Biochemist: The target is actin-related protein 2/3 complex subunit 3 from Entamoeba histolytica.

Target sequence: MTTIAKQDKIFMKRSGAYHSELDKDIVQKAGNFPLMQFKTKVKVNPKFLLKGDDMDIVDEAITYYKANVFYKNFDMSICEADKLLVYLIFYIQSLLLKFNGRTKVECDKMAYSLAIENFALPGDGKFCLGGIVEPLKASEKEVVRQYMTAIRNETGLRLTQAVFKNDPTKCDKWWMCFNKRKFLNKTI

Starting minibinder: QSALEREIRALKILIKLFKGILKEMEEEMEESGGGSEEEEEEMEMVKMYLKEAQKELAEVQAELAQQQ

Backbone model:
């Protein structure tokens, strides 16, 4: 990752990547990992349901994905919700890699499979935010796995709608341009 | 109506982000005396996203104005 020297911060710093505005939607934390309300019809503990049509963390991840992947730095200290925002950006990246060359029906099935796989949790060696997000306590693992499964599932459902907005048989080329770009030089 | 206003806000944020990215890319290319083919392709992709966001913003603003 690129580090910013003091002089570079003063004269070369641009406005920076999009940071979440949704700390108000955090209703529980597992260590420092935020569990946030989001809109979904997927089964989830009711305390995590966001009612209405306001922007949620999944909307932020999808809407600002196209811009955030071009920024070389991301300051994780600005707000707590960014830990989930960044996780979801990595997850979107993994979905787009798998969507290439496929139809909406195929991508819906693949997204569901990816959502429910035995994905890494905070503390696992392969977790994308290791070193930033604290390892989970044993008592937290099941709640967090269920939450992450639900929000991964919802993200996949919304992403396929965006990717196939104009043609259900063909991925939108503007989404597929990201296939080889690595957000913060990482994959999950 | 408030959905359109949220969409407008999001598009304005996106436009600002893309302009920031392009400015940095242009400065880096000037400092290095030119960019690689890959860097130029990325800059053209961001220019395309900027143009699409600007077009969508104008369309949503027109739709909102028509409802008022």
């Amino acid at each position: 990752m690129t580090t910013i020297a003091k002089q570079d911060k003063i004269f070369m710093k641009r406005s920076g990547a999009y940071h979440s505005e949704l700390d108000k939607d955090i209703v529980q934390k597992a260590g420092n990992f935020p569990l946030m309300q989001f809109k979904t019809k997927v089964k989830v503990n009711p305390k995590f349901l966001l009612k209405g049509d306001d922007m949620d963390i999944v909307d932020e991840a999808i809407t600002y994905y196209k811009a955030n992947v071009f920024y070389k730095n991301f300051d994780m200290s600005i707000c707590e919700a960014d830990k989930l925002l960044v996780y979801l950006i990595f997850y979107i990246q993994s979905l787009l890699l798998k969507f290439n060359g496929r139809t909406k029906v195929e991508c819906d099935k693949m997204a569901y499979s990816l959502a429910i796989e035995n994905f890494a949790l905070p503390g696992d060696g392969k977790f994308c935010l290791g070193g930033i997000v604290e390892p989970l306590k044993a008592s937290e693992k099941e709640v967090v796995r269920q939450y992450m499964t639900a929000i991964r599932n919802e993200t996949g459902l919304r992403l396929t709608q965006a990717v196939f907005k104009n043609d259900p048989t063909k991925c939108d080329k503007w989404w597929m341009c990201f296939n080889k770009r690595k957000f913060l030089n990482k994959t999950i | 109506q408030s959905a359109l206003e949220r969409e407008i806000r999001a598009l304005k944020i996106l436009i600002k982000l893309f302009k920031g990215i392009l400015k940095e890319m242009e400065e880096e290319m000037e400092e290095s005396g030119g960019g690689s083919e890959e860097e130029e392709e990325e800059m053209e992709m961001v220019k395309m996203y900027l143009k699409e966001a600007q077009k969508e913003l104008a369309e949503v603003q027109a739709e909102l104005a028509q409802q008022q």

All structures and binding effects here, however believable, are computed rather than measured.

What does E52I, in the binder's second helix, do?

Structural biologist: It is predicted to be tolerated, without benefit, so the starting design stays. Glutamate and isoleucine both rest against the target's W174, suggesting that this contact does not need a charge.

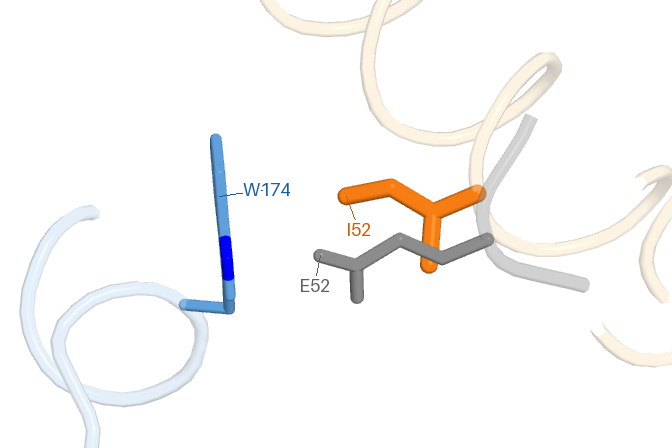
E52I beside target W174, with the old side chain gray, the new one orange and target residues blue. Dashes in these pictures mark polar contacts in a single prediction; the text goes by what most predictions agree on, which may be fewer bonds.

Biochemist: And Y49W, on the same helix?

Structural biologist: That swap is predicted to be damaging. Tyrosine touches target K66, F70, W174 and F178 and hydrogen-bonds to the W174 backbone. Tryptophan trades F70 for C177 and loses that bond, while binder R6 loses its salt bridges to target D53 and D54. The larger ring may fit poorly.

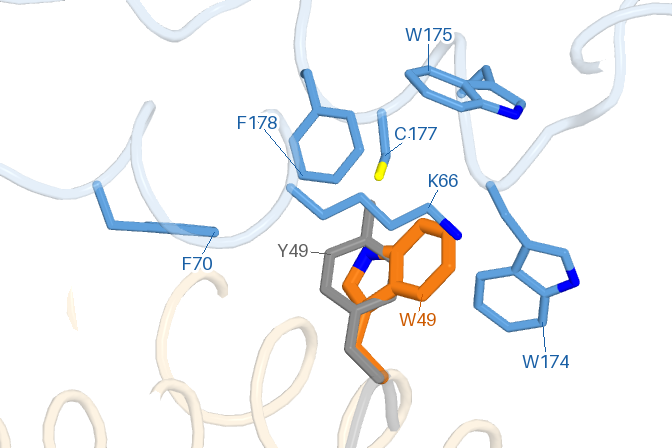
Y49W among target K66, F70, W174, C177 and F178.

Biochemist: What about E42D, earlier in that helix?

Structural biologist: This candidate is predicted to be advantageous and becomes the best design so far. Aspartate keeps the salt bridge to target R181 but leans on F70 instead of lying along the arginine. Binder L17 and E24 also gain contact with target Y64 and Y71, respectively, so the shorter acid may let the binder settle closer.

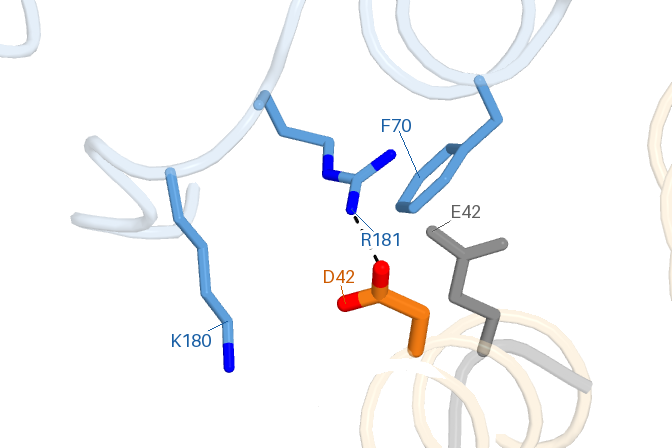
E42D with target F70, K180 and R181.

Biochemist: How does L17Q, in the first helix, fare?

Structural biologist: The predicted effect is damaging. Leucine nestles among target A17, Y18, Y64, A67 and Y71. Of these, glutamine keeps only Y18 and A67. It adds a hydrogen bond to target N68, which apparently cannot repay the lost hydrophobic packing.

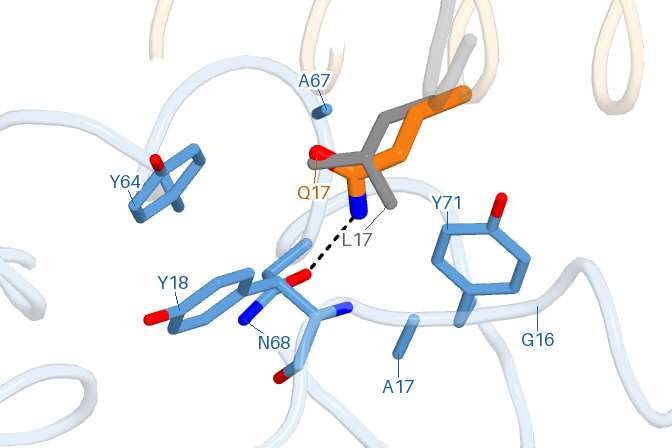
L17Q among target Y18, Y64, A67, N68 and Y71.

Biochemist: Suppose it comes as part of A10V/L17Q/V46M/M48H?

Structural biologist: That too is predicted to be damaging. In the first helix, valine engages target M55 and Y64, which alanine only grazes. In the second, methionine keeps valine's contact with target F70, and histidine adds a hydrogen bond to target W174. Glutamine again sheds packing, making it the likely liability given its effect alone.

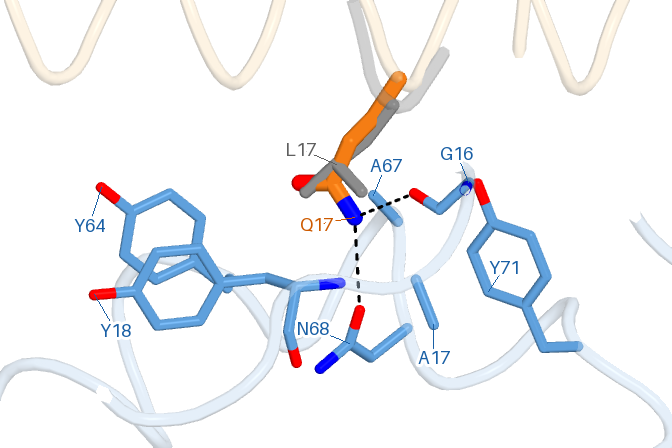
L17Q with target G16, Y18, A67 and N68.

Biochemist: And L17Q/E26K/V46M/M48H?

Structural biologist: This set is predicted to be severely damaging. The shared swaps make the same contacts as in the previous candidate, but the binder shifts, its E24 and E28 pairing with target R14. Binder position 26, in the first helix, has no stable contact either way. The deeper loss could reflect adding E26K, omitting A10V, or both.

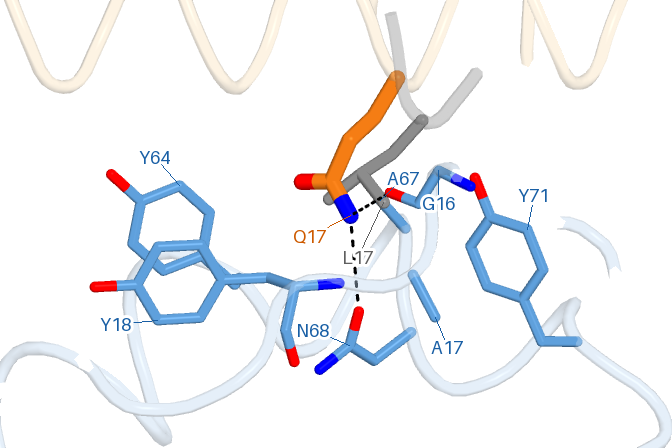
L17Q near target G16, Y18, N68 and Y71.

Biochemist: What happens with A10P/K16N/M45I/Y49N?

Structural biologist: Together they are predicted to be tolerated, but are not kept. Proline touches target M55, the first-helix asparagine reaches M12, and isoleucine exchanges methionine's F70 contact for C177 and F178. Binder N49 still touches target W174 but lacks tyrosine's backbone bond and F70 contact. Gains and losses may cancel.

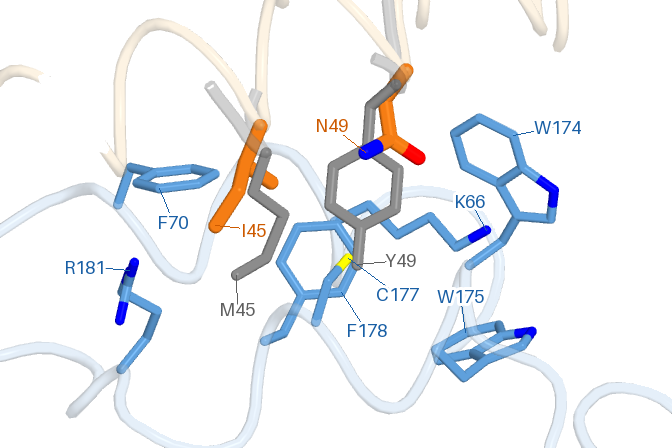
Y49N and M45I with target F70, W174, C177 and F178.

Biochemist: What of E28D, in the first helix?

Structural biologist: The prediction is neutral, so glutamate stays. Aspartate retains the salt bridge to target K72 and adds one to K13, but no longer lies against K72. Either acid seems to suit these lysines.

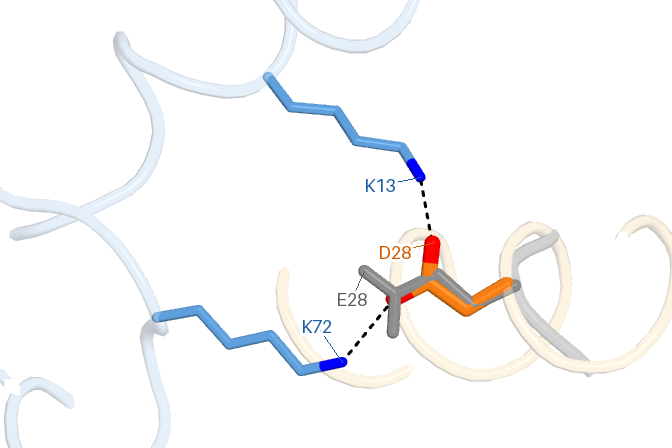
E28D with target K13 and K72, the old binder overlaid on the new pose.

Biochemist: And I13W, on that same helix?

Structural biologist: It is predicted to be strongly damaging. Both side chains contact target Y18 and Y64, although binder R6 loses its salt bridge to target D53, and binder E24 leaves target Y71. Those changes hardly explain so large a drop.

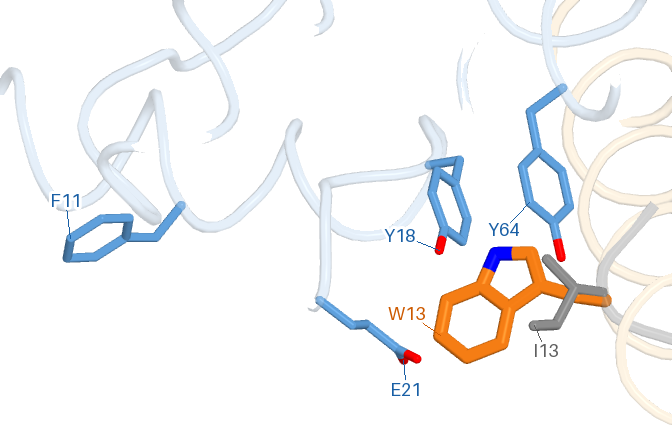
I13W among target F11, Y18, E21 and Y64.

Biochemist: How about M48I, in the second helix?

Structural biologist: It is predicted to be tolerated, leaving the best design so far unchanged. Isoleucine sits against target W174 as methionine does, and presumably offers the ring a similar nonpolar surface.

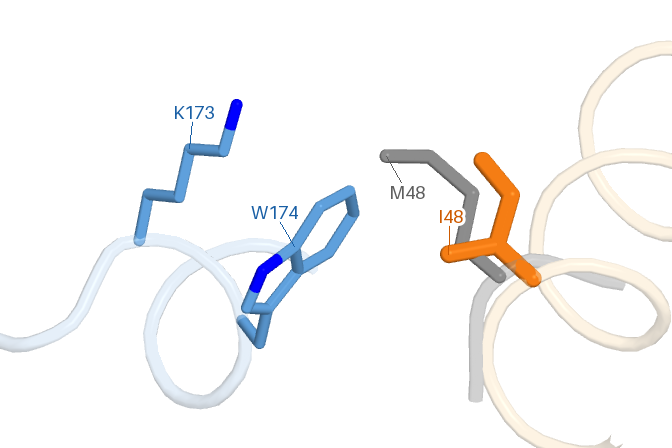
M48I beside target K173 and W174.

Biochemist: What does A10V/K23R/M45I/M48H do?

Structural biologist: The combination is predicted to be advantageous, and all four swaps carry forward. Valine firms up alanine's faint contact with target M55 and Y64, while isoleucine keeps F70 and adds C177 and F178. Histidine stays against target W174, and binder position 23, in the first helix, remains without a lasting partner. Fuller hydrophobic packing is a plausible cause, but no single swap can take the credit.

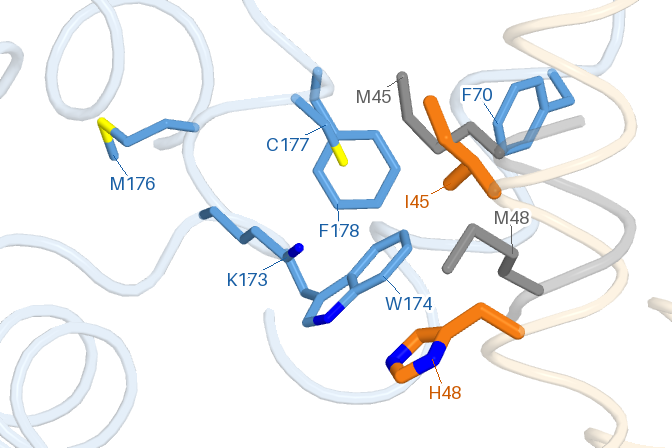
M45I and M48H with target F70, W174, C177 and F178.

Biochemist: From there, what about V10E/K16I/M25L/Y49N?

Structural biologist: That candidate is predicted to be severely damaging. It has no reliable modelled placement, so its contacts are unknown. The swaps replace side chains that touch target M55, Y64, F70 and the W174 region. Putting a charge against M55 and Y64 could be costly, but that is conjecture.

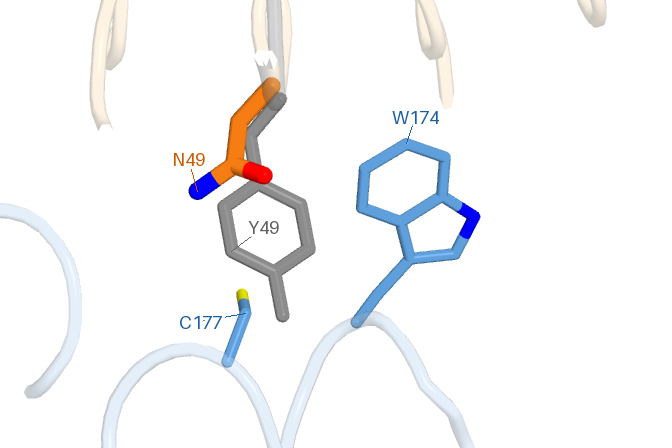
Y49N with target W174 and C177, the old binder overlaid on the new pose.

Biochemist: And E28W?

Structural biologist: Tryptophan is predicted to be tolerated, but is not adopted. It gives up the salt bridge to target K72 and lies against target K9 and F11. Either the bridge is dispensable or the new packing compensates.

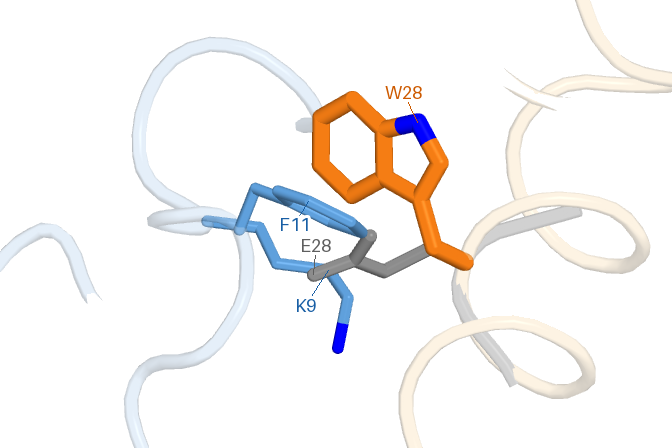
E28W with target K9 and F11, the old binder overlaid on the new pose.

Biochemist: How does Y49L compare?

Structural biologist: It is predicted to be slightly advantageous and joins the best design so far. Leucine keeps target K66 and F178 but loses tyrosine's contact and backbone bond with W174, which now hydrogen-bonds to binder H48. A smaller hydrophobic side chain seems sufficient here.

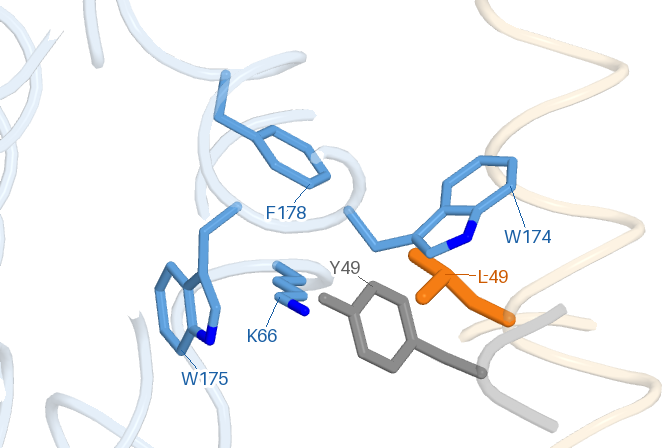
Y49L among target K66, W174, W175 and F178.

Biochemist: What about L14D/I21K/D42Y/H48G?

Structural biologist: The predicted effect is heavily damaging. The binder shifts, and in its first helix D14 loses target T63 while K21 loses target A67. Tyrosine replaces the salt bridge to target R181 with backbone hydrogen bonds to K180 and R181, and glycine scarcely reaches W174. Charges on the hydrophobic face may contribute, but the effects cannot be separated.

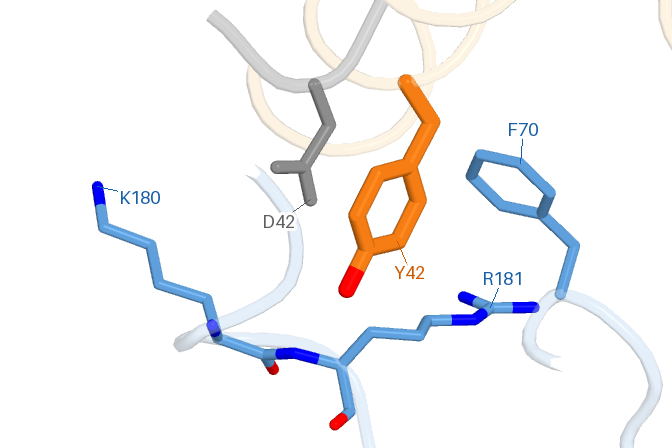
D42Y with target F70, K180 and R181.

Biochemist: What does I13W do in the present background?

Structural biologist: Here it is predicted to be tolerated, though isoleucine stays. Tryptophan keeps target Y18 and Y64 and adds E21, while binder R6 holds its salt bridges. The contrast with its earlier result suggests that the intervening swaps matter, but the contacts do not reveal which.

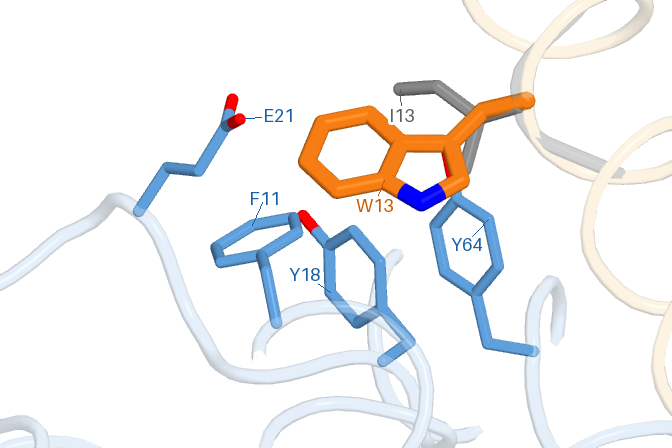
I13W beside target F11, Y18, E21 and Y64.

Biochemist: And L22I, in the first helix?

Structural biologist: It is predicted to make no real difference and is not kept. Neither side chain touches the target consistently, which may be why.

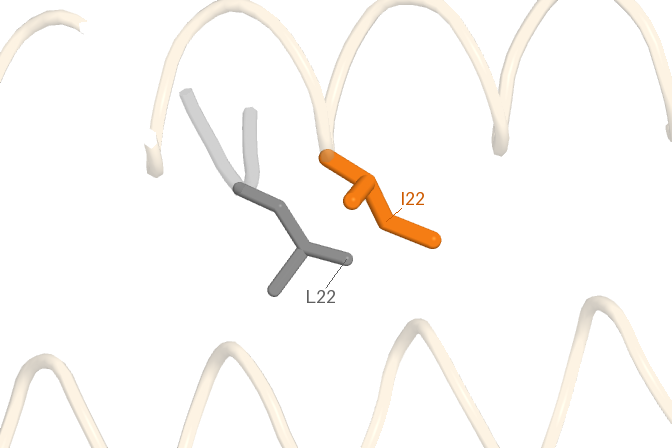
L22I, with no target residue near enough to draw.

Biochemist: Which design comes out best overall?

Structural biologist: The one carrying A10V/K23R/E42D/M45I/M48H/Y49L. Together these swaps are predicted to be highly advantageous over the start, and the interface is modelled with confidence.

Final sequence: QSALEREIRVLKILIKLFKGILREMEEEMEESGGGSEEEEEDMEIVKHLLKEAQKELAEVQAELAQQQ

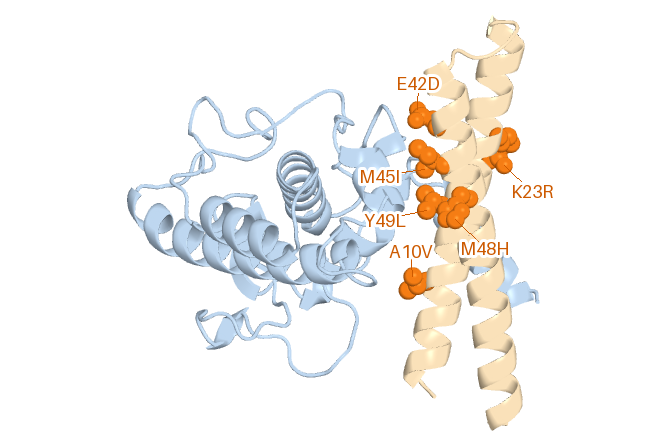
The whole final complex, with the target pale blue, the binder pale orange and side chains that differ from the start as orange spheres.

Biochemist: So what does this target want from a binder?

Structural biologist: The predictions favor a hydrophobic face with charged edges. On the binder's first helix, V10, I13, L14, L17, F18, I21 and M25 supply nonpolar side chains to the target surface around Y18, M55, Y64, A67, F70 and Y71. On the second, medium-sized aliphatic I45, V46 and L49 cover target K66, F70, C177 and F178. Binder H48 meets target W174, though methionine and isoleucine also serve there.

At the edges, the predictions favor a short acid at binder position 42, facing target R181. Binder R6 pairs with target D53 and D54, and binder R9 with target E21, although neither arginine is varied. Binder positions 22, 28 and 52 accept the swaps tried.

They disfavor glutamine at binder position 17 and tryptophan at 49, while tryptophan at 13 is risky depending on background. Charges at 10, 14 and 21 also look best avoided, though that evidence comes only from combined swaps.